# Reshaping a minibinder against a Streptomyces protein

The starting design is a 65-residue minibinder that rests its third and fourth helices against a maleylpyruvate isomerase N-terminal domain-containing protein from Streptomyces.

Target: MNGPAEESHLAFGTEEDAVRYVVASGARLVGTAARLSDTALRSPSALPGWTRGHVLAHVAHGIDAYVWLLGLAHTGREPGPRTDAAALASAVERDALLPADVIAARLRQNLDRFTVRARTMPAPAWERLVPALAGWRHPARYVLLRCLRELETHHLDLDTGHGTEQ

Starting binder: MSEETFQELEAFVPESPEEIREIFEKLKASGRQPLETFVIFLIGAGLQHFPREDRREILRLSEEL

This is the structural model for those sequences.
């Protein structure tokens, strides 16, 4: 038979498997964020020049940008205006000053939006090419890896050796 | 990757980022999608089994995809 996708599909890593990993990673990050005091939030992260607030704001805006890419793949049309890199950086600086509960709520909200969008994606849409901000194009399914990597990387960036609940 | 494949990988997960780099290079020969699949599994299910220092390096290596 000439349809190997129907019969040889034993590989780990379906889109739903990846969504489950993003949900689990996101839930851990939200839990960490919800336990930070405002003082801990304004303290340095592992990233030079960034507080924990900057890290969390960056993740929240990054997930929103991924939702935008999935929306583009879903319909083939831009879901709205795209935030460029300079505007994103300005938003992160602004939002890093928000109270811990506000940043955590935005992170949870954006993760919920990501999850709903990913779980409603038509199967063919996962293969559609979408444009990263740097200009290169990739299949929409790669957004799942990008999101998962950002969640895990920046969760580590909150840990300065002093604990994340100060 | 199936649950059995995950268990097999966990049983043989390399102890260092250098060994993971070698796996990435071998999987590149298999095509882009198998490599992406392995990396998603490694980060999503496997990363917690590594020391924290190695987790950061593994994540850095995954950016080379």
């Amino acid at each position: 038979m000439n349809g190997p996708a129907e019969e040889s599909h034993l590989a780990f890593g379906t889109e739903e498997d990846a969504v489950r990993y993003v949900v689990a990673s996101g839930a851990r990050l939200v839990g960490t964020a919800a336990r930070l005091s405002d003082t801990a939030l304004r303290s340095p992260s592992a990233l030079p020049g960034w507080t924990r607030g900057h890290v969390l704001a960056h993740v929240a805006h990054g997930i929103d940008a991924y939702v935008w890419l999935l929306g583009l793949a879903h319909t083939g049309r831009e879901p709205g205006p795209r935030t460029d890199a300079a505007a994103l950086a300005s938003a992160v600086e602004r939002d890093a000053l928000l109270p811990a509960d506000v940043i955590a709520a935005r992170l949870r909200q954006n993760l919920d939006r990501f999850t709903v969008r990913a779980r409603t994606m038509p199967a063919p849409a996962w293969e559609r090419l979408v444009p990263a901000l740097a200009g290169w194009r990739h299949p929409a399914r790669y957004v799942l890896l990008r999101c998962l990597r950002e969640l895990e990387t920046h969760h580590l960036d909150l840990d300065t050796g002093h604990g994340t609940e100060q | 990757m199936s649950e059995e494949t995950f268990q097999e990988l966990e049983a043989f997960v390399p102890e260092s980022p250098e060994e993971i780099r070698e796996i990435f290079e071998k999987l590149k020969a298999s095509g882009r999608q198998p490599l992406e699949t392995f990396v998603i599994f490694l980060i999503g299910a496997g990363l917690q089994h590594f020391p924290r220092e190695d987790r950061r390096e593994i994540l850095r290596l995954s950016e080379e995809l």

Binder helix 3 supplies a mostly hydrophobic face: Val39, Ile40 and Ile43 cover target Ala18, Tyr21, Leu145 and Leu148, while Thr37 and Phe41 meet target Phe12 in a loop. Helix 4 is more polar and runs along the target from Arg149 to Asp159.

All structures and binding effects here are computed, not measured. Each design is compared with the baseline, the best design so far, and its substitutions carry forward only if it becomes the new baseline.

## Design 1: Gln33 to Phe

Problem: Binder Gln33, in helix 3, grazes target Arg141. What does phenylalanine do here?

Solution: Predicted binding is essentially unchanged. The ring finds no lasting partner, and a new contact between binder Gln48 and target Arg28 brings no evident benefit.

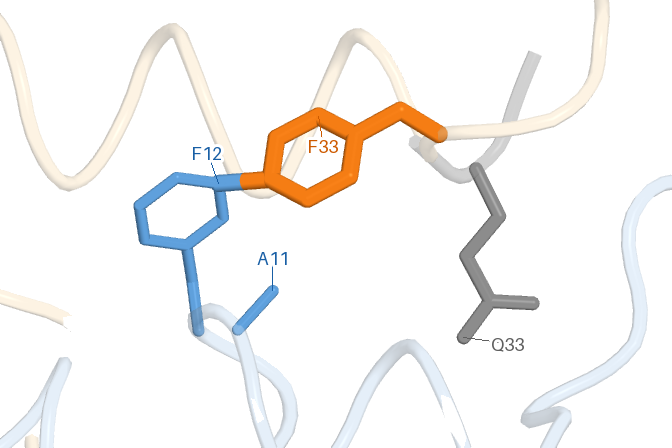
Gln33 to Phe, with the old side chain gray, the new one orange, and target Ala11 and Phe12 blue. Only one of the repeated predictions is pictured each time, with dashes for its possible hydrogen bonds; the text follows the consensus of the predictions, so the two can differ.

## Design 2: Glu36 to Gly

Problem: Binder Glu36, in helix 3, forms a salt bridge with target Arg141 and leans on target Tyr142. How does glycine compare?

Solution: The modelled interface deteriorates. Both contacts vanish and the binder shifts, probably because glycine has no side chain to span the gap.

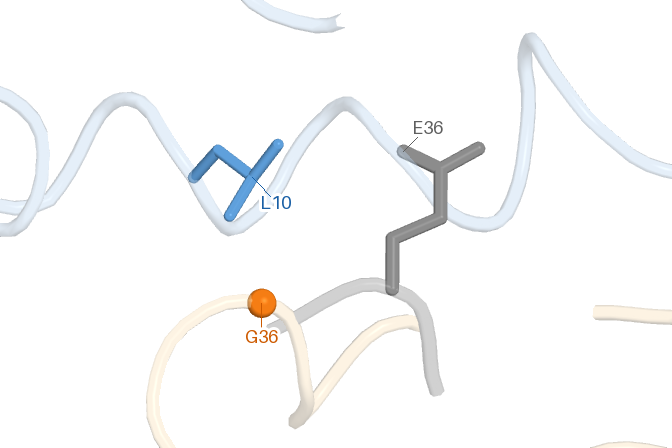
Glu36 to Gly, with target Leu10.

## Design 3: Arg56 to Ala

Problem: Binder Arg56, in helix 4, rests on target Leu156, hydrogen-bonds to its backbone and pairs with target Asp157. What happens with alanine?

Solution: Predicted binding is sharply reduced, and the binder cannot be placed reliably. A methyl group offers neither charge nor hydrogen bonds, so an anchor is probably lost.

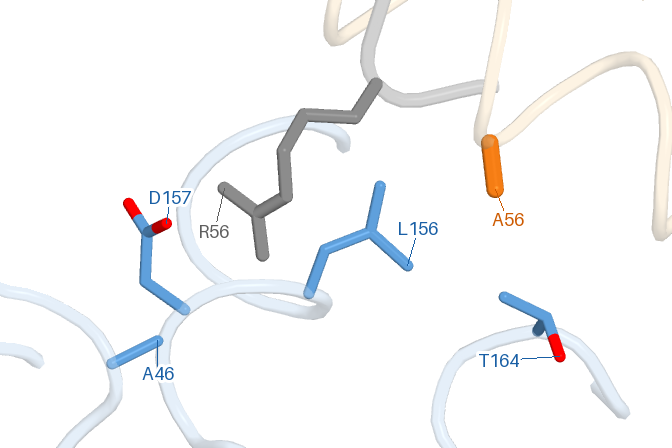
Arg56 to Ala, with target Leu156 and Asp157.

## Design 4: Ser2 to Glu, Glu36 to Gly, Leu65 to Val

Problem: At the binder's ends, Ser2 has no regular target contact and Leu65 brushes target Leu145. What if they become glutamate and valine, while Glu36, the partner of target Arg141, becomes glycine?

Solution: This design is predicted to bind far worse, with no dependable pose. Gly36 alone costs less, suggesting that the terminal substitutions add to the damage in this combination.

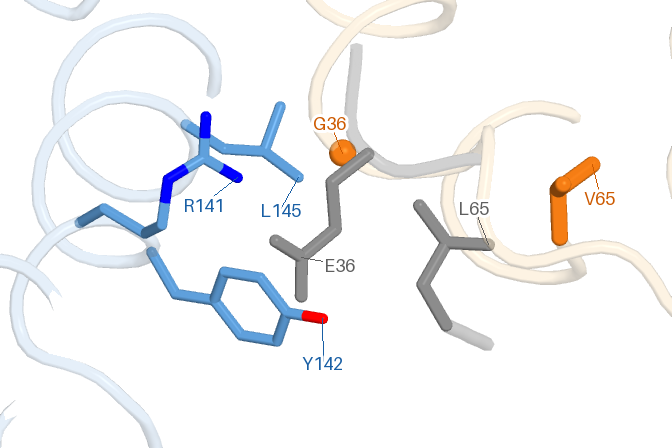
Glu36 to Gly and Leu65 to Val, with target Arg141, Tyr142 and Leu145.

## Design 5: Ser2 to Ala, Glu36 to Asp, Arg56 to Leu

Problem: Binder Ser2 lies outside the interface, while Glu36 and Arg56 pair with target Arg141 and Asp157. How do alanine, aspartate and leucine fare, respectively?

Solution: The modelled interface deteriorates severely, leaving the binder's position uncertain. Losing Arg56 is a plausible cause, as in design 3, though the shorter acid at position 36 may contribute.

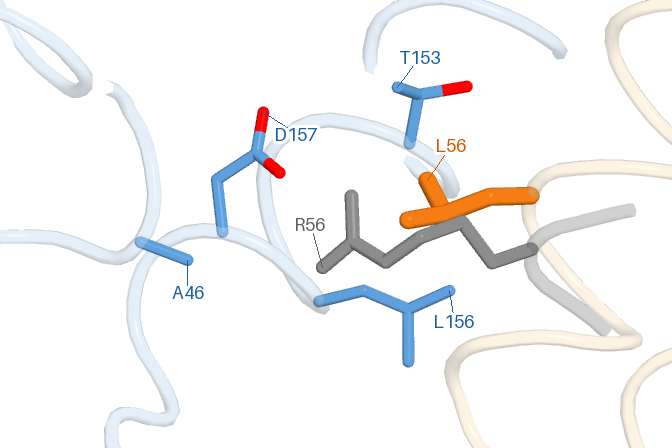
Arg56 to Leu, overlaid on the earlier pose, with target Thr153, Leu156 and Asp157.

## Design 6: Glu36 to Met

Problem: Binder Glu36 offers a charge to target Arg141 and packing to target Tyr142. What does long, neutral methionine do?

Solution: Predicted binding is about the same. In a shifted pose, Met36 lies against target Tyr142 and Leu145, while binder Gln48 meets target Arg28 and hydrogen-bonds to target Glu152. These contacts apparently compensate for the salt bridge, so reach may matter more than charge.

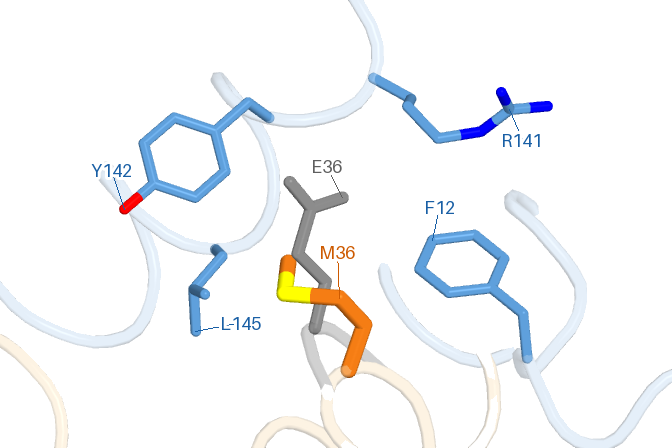
Glu36 to Met, with target Arg141, Tyr142 and Leu145.

## Design 7: Pro34 to Leu

Problem: Binder Pro34, early in helix 3, has no lasting target contact. What follows from placing leucine there?

Solution: The modelled interface improves, making this the baseline. Leu34 has no regular partner either, but the binder shifts and gains the Gln48 contacts seen in design 6. Those brought no net gain there, so the benefit may instead come from relaxing proline's constraint on the backbone.

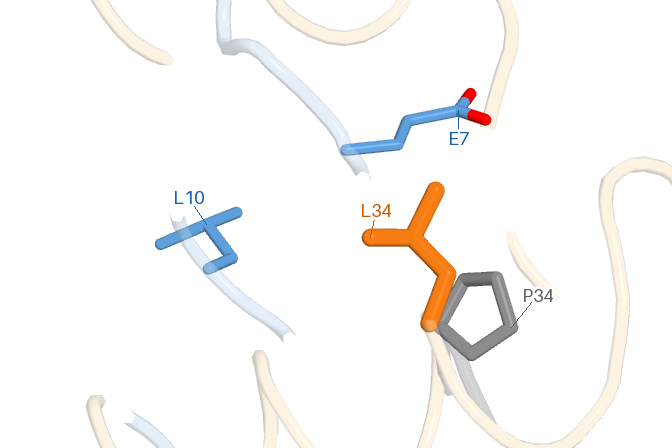
Pro34 to Leu, with target Glu7 and Leu10.

## Design 8: Met1 to Asn, Gln7 to Thr, Leu59 to Arg

Problem: Binder Met1 and Gln7 sit outside the interface, while Leu59, in helix 4, nestles among target Arg149, Glu152 and Thr153. What happens with asparagine, threonine and arginine?

Solution: Predicted binding is greatly reduced, and no reliable pose emerges. Arg59 is the likeliest cause, bringing a long, positive side chain beside target Arg149, but it is not tested alone.

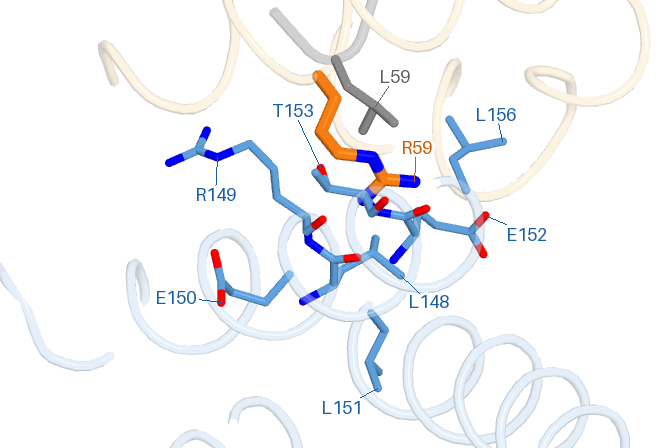
Leu59 to Arg, overlaid on the earlier pose, with target Arg149, Glu152 and Thr153.

## Design 9: Gln33 to Arg, Phe38 to Tyr, Leu65 to Val

Problem: Binder Gln33 now rests on target Arg141, while Phe38, in helix 3, and terminal Leu65 lack regular partners. How do arginine, tyrosine and valine compare?

Solution: Predicted binding is improved, and all three join the baseline. The pose shifts, and Arg33 forms salt bridges with target Glu15 and Glu127, which may outweigh repulsion from nearby target Arg141. Tyr38 stays unengaged, Val65 skims target Tyr142 and Leu145, and binder Phe6 reaches target Phe12. The individual contributions cannot be separated.

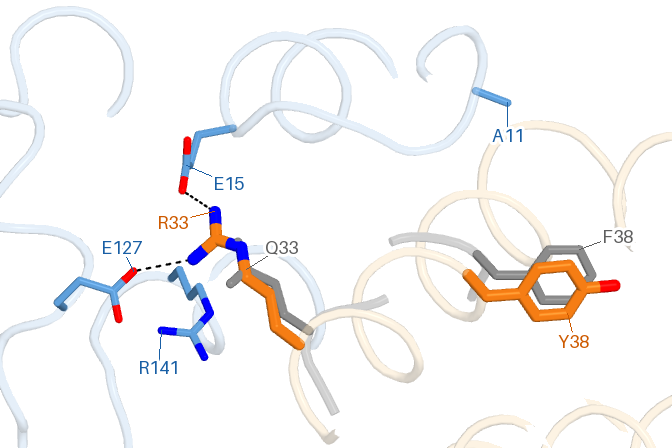
Gln33 to Arg and Phe38 to Tyr, with target Glu15, Glu127 and Arg141.

## Design 10: Ala11 to Gly

Problem: Binder Ala11, in the loop after helix 1, makes no consistent target contact. What does removing its methyl group do?

Solution: Predicted binding is effectively unchanged, so alanine stays. Gly11 is equally unengaged, although binder Ile43 picks up target Arg149.

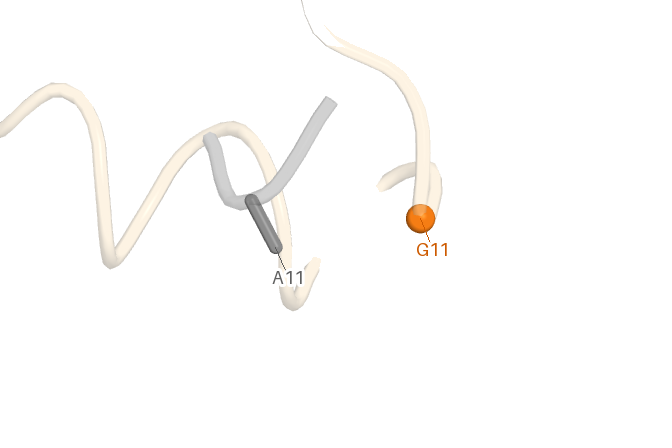
Ala11 to Gly, with no target residue close enough to draw.

## Design 11: Phe6 to Leu, Gln7 to Arg, Ile20 to Ala

Problem: Binder Phe6, in helix 1, touches target Phe12, while its neighbour Gln7 and helix 2's Ile20 lack target partners. What do leucine, arginine and alanine bring?

Solution: The trio is predicted to bind better and becomes the baseline. None of the new residues holds a target contact, but the pose shifts: binder Leu9 meets target Phe12, and the binder's own Phe12 meets target Leu10 and Phe12. The benefit may therefore come from indirect repacking.

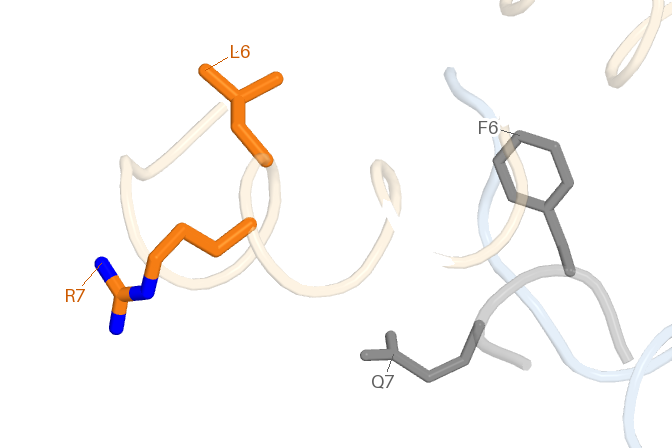
Phe6 to Leu and Gln7 to Arg, with the old binder overlaid on the new pose.

## Design 12: Glu64 to Asp

Problem: Binder Glu64 ends helix 4 without a regular target partner. Does a shorter acid matter?

Solution: Predicted binding stays about level, and Asp64 also lacks a partner. As the pose shifts, binder Val65 gains a backbone hydrogen bond to target Tyr142, while binder Phe12 and Leu34 release target Leu10 and Phe12, respectively. These changes may cancel.

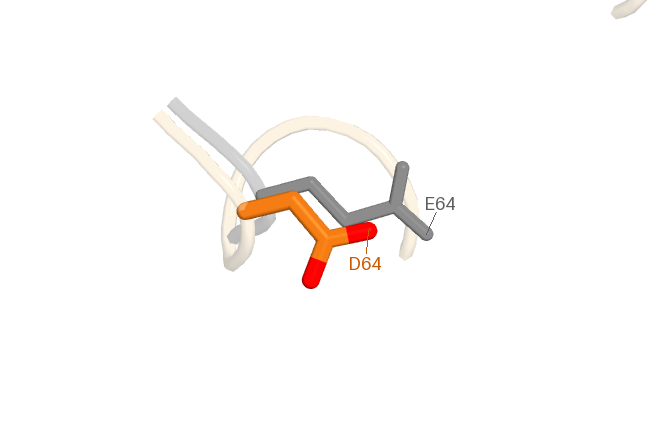
Glu64 to Asp, with no target residue in drawing range.

## Design 13: Lys26 to Gln

Problem: Binder Lys26, in helix 2, has no persistent target contact. What if neutral glutamine replaces it?

Solution: The design is predicted to bind about as well. Gln26 finds no partner, and binder Phe12 leaves target Leu10 and Phe12, suggesting that those contacts are dispensable.

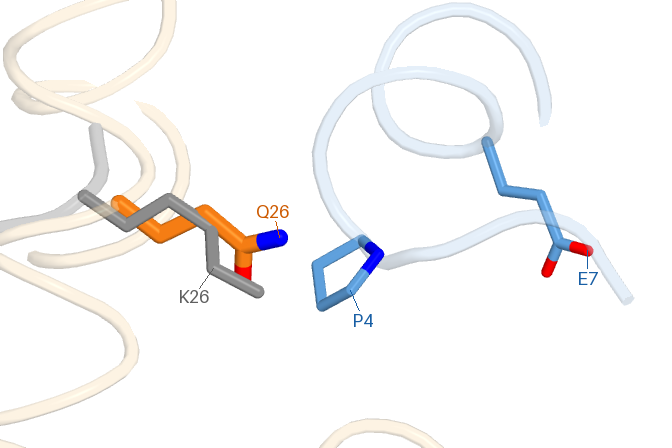
Lys26 to Gln, with target Pro4 and Glu7.

## Design 14: Ile40 to Val, Ile43 to Tyr, Gly44 to Leu

Problem: In binder helix 3, Ile40 covers target Ala18, Tyr21 and Leu145, Ile43 covers target Leu148, Arg149 and Glu152, and Gly44 grazes target Tyr21 and Leu148. How do valine, tyrosine and leucine fare?

Solution: The modelled interface deteriorates drastically, with no trustworthy placement. Shrinking one side chain and enlarging two probably spoils a close fit, though no single substitution can be blamed.

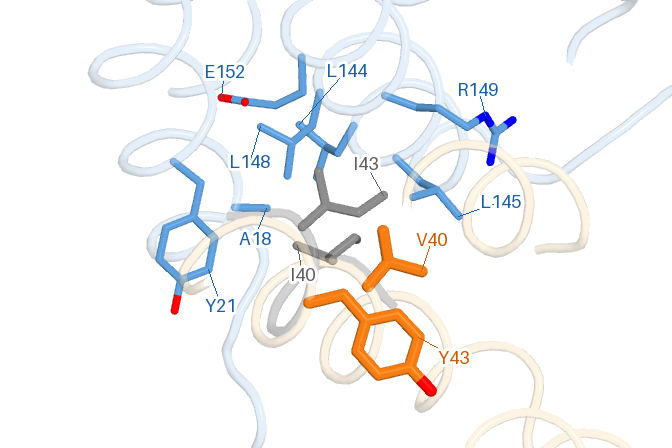
Ile40 to Val and Ile43 to Tyr, overlaid on the earlier pose, with target Tyr21, Leu145 and Leu148.

## Design 15: Ala11 to Gly

Problem: Binder Ala11 still lacks a target partner in the baseline from design 11. What does glycine do in this setting?

Solution: Predicted binding is improved, and Gly11 enters the baseline. It gains no contact, the pose shifts, and binder Phe12 lets go of target Leu10 and Phe12. The contacts do not explain the gain. Given design 10, loop flexibility may help only alongside the intervening substitutions.

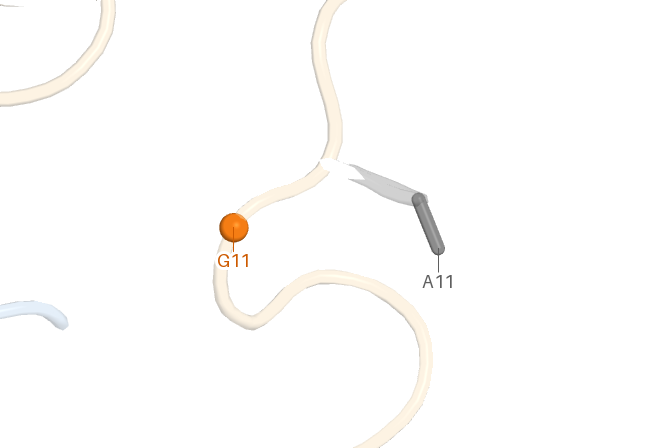
Ala11 to Gly, with the old binder overlaid on the new pose.

## Design 16: Gly44 to Trp

Problem: Binder Gly44 only brushes target Tyr21 and Leu148. What happens with tryptophan?

Solution: This design is predicted to bind far worse. Trp44 reaches target Tyr21 and Ala24, and binder Phe41 and Val65 gain contacts. However, binder Leu34, Ile43 and Ala45 lose target Phe12, Arg149 and Tyr21, respectively. The bulky ring probably disrupts the seating of helix 3.

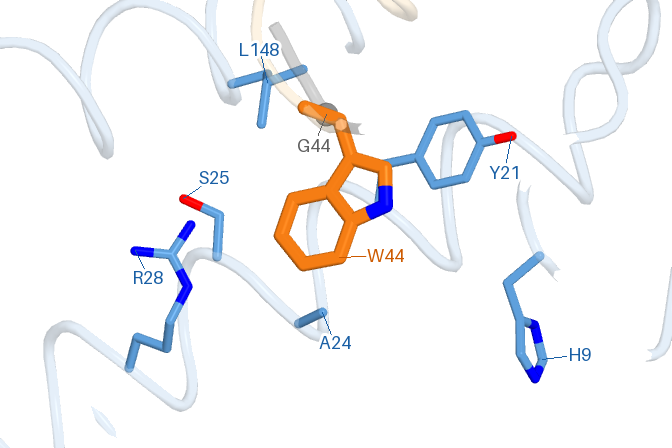
Gly44 to Trp, with target Tyr21, Ala24 and Leu148.

## Design 17: Glu3 to Leu, Arg32 to Thr, Leu34 to Trp

Problem: Binder Glu3, in helix 1, skims target Leu10. In helix 3, Arg32 skims target Tyr142 and Leu34 rests on target Phe12. How do leucine, threonine and tryptophan compare?

Solution: Predicted binding is reduced. Leu3 and Thr32 lack partners, while Trp34 lies against target Glu7 and Leu10, hydrogen-bonding to the former. These contacts apparently fail to repay what the three original residues provided.

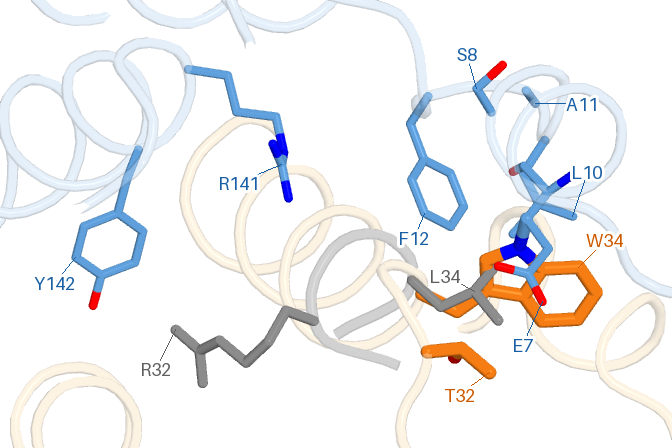
Leu34 to Trp and Arg32 to Thr, with target Glu7, Leu10, Phe12 and Tyr142.

## Design 18: Glu10 to Ile

Problem: Binder Glu10, in the loop after helix 1, lies against target Phe12. What does hydrophobic isoleucine do?

Solution: The modelled interface deteriorates. Ile10 holds no target contact, and binder Leu34 also loses target Phe12. Glutamate's longer, more flexible chain may reach the ring where branched isoleucine cannot.

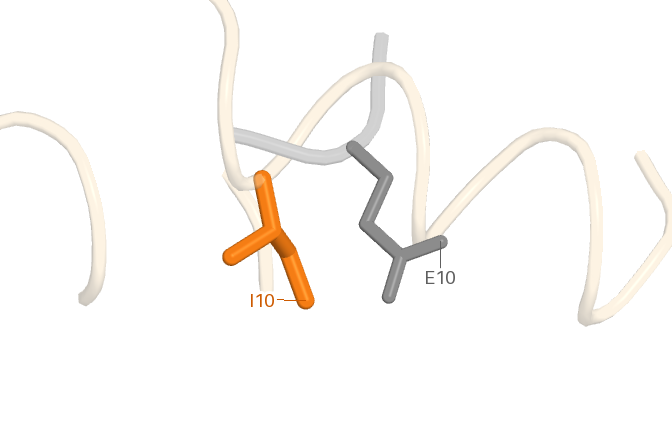
Glu10 to Ile, with no target residue near enough to show.

## Design 19: Glu3 to Met, Leu9 to Trp, Arg32 to Leu

Problem: Binder Glu3 and Arg32 graze target Leu10 and Tyr142, while Leu9, in helix 1, sits on target Phe12. What happens with Met3, Trp9 and Leu32?

Solution: The combination is predicted to bind worse. In a shifted pose, Met3 brushes target Phe12 and Gly13, Trp9 and Leu32 lack partners, and binder Leu34 leaves target Phe12. Lost packing around that ring probably outweighs a new hydrogen bond from binder Ser62 to target Arg149.

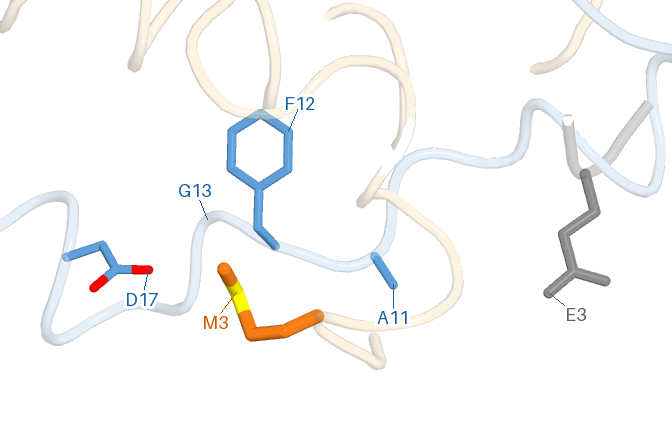
Glu3 to Met, with target Phe12 and Gly13.

## The resulting binder

Design 15 is the best overall and is predicted to bind far better than the start, with a confidently modelled interface. It carries Leu6, Arg7, Gly11, Ala20, Arg33, Leu34, Tyr38 and Val65.

Final binder: MSEETLRELEGFVPESPEEAREIFEKLKASGRRLLETYVIFLIGAGLQHFPREDRREILRLSEEV

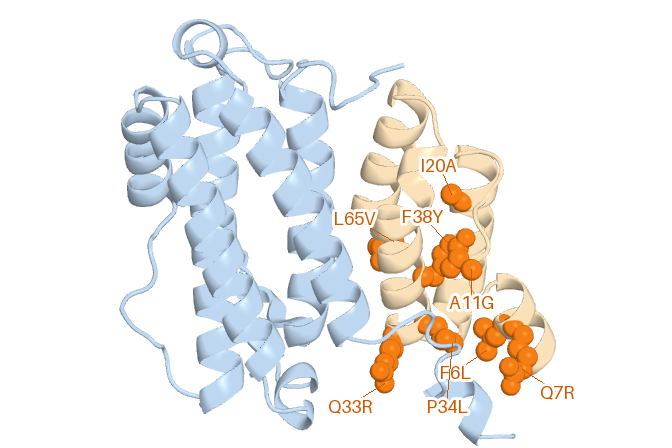
The final complex, with the target pale blue, the binder pale orange and the substituted side chains as orange spheres.

## What this target wants

The predictions favor keeping the original core. On binder helix 3, that means aliphatic Val39, Ile40 and Ile43 against the patch formed by target Tyr21, Leu145 and Leu148, with tiny Gly44 alongside. Position 36 appears to need reach, which glutamate and methionine both provide. On helix 4, the models favor hydrophobic Leu59, and Arg56 for its bonds to target Leu156 and Asp157.

The predicted gains come from substitutions around that core. In the final model, binder Leu9, Glu10, Leu27, Leu34, Thr37 and Tyr38 surround target Phe12, suggesting that this ring suits a cradle of packed side chains. Binder Arg33 ends up against target Arg141 without its earlier salt bridges, so those look optional.

The predictions argue against stripping the side chain from binder position 36 or 56, and against tryptophan at 44 or isoleucine at 10. Arginine at 59, tyrosine at 43 and tryptophan at 9 or 34 also look risky, although each appears only in combination with other substitutions.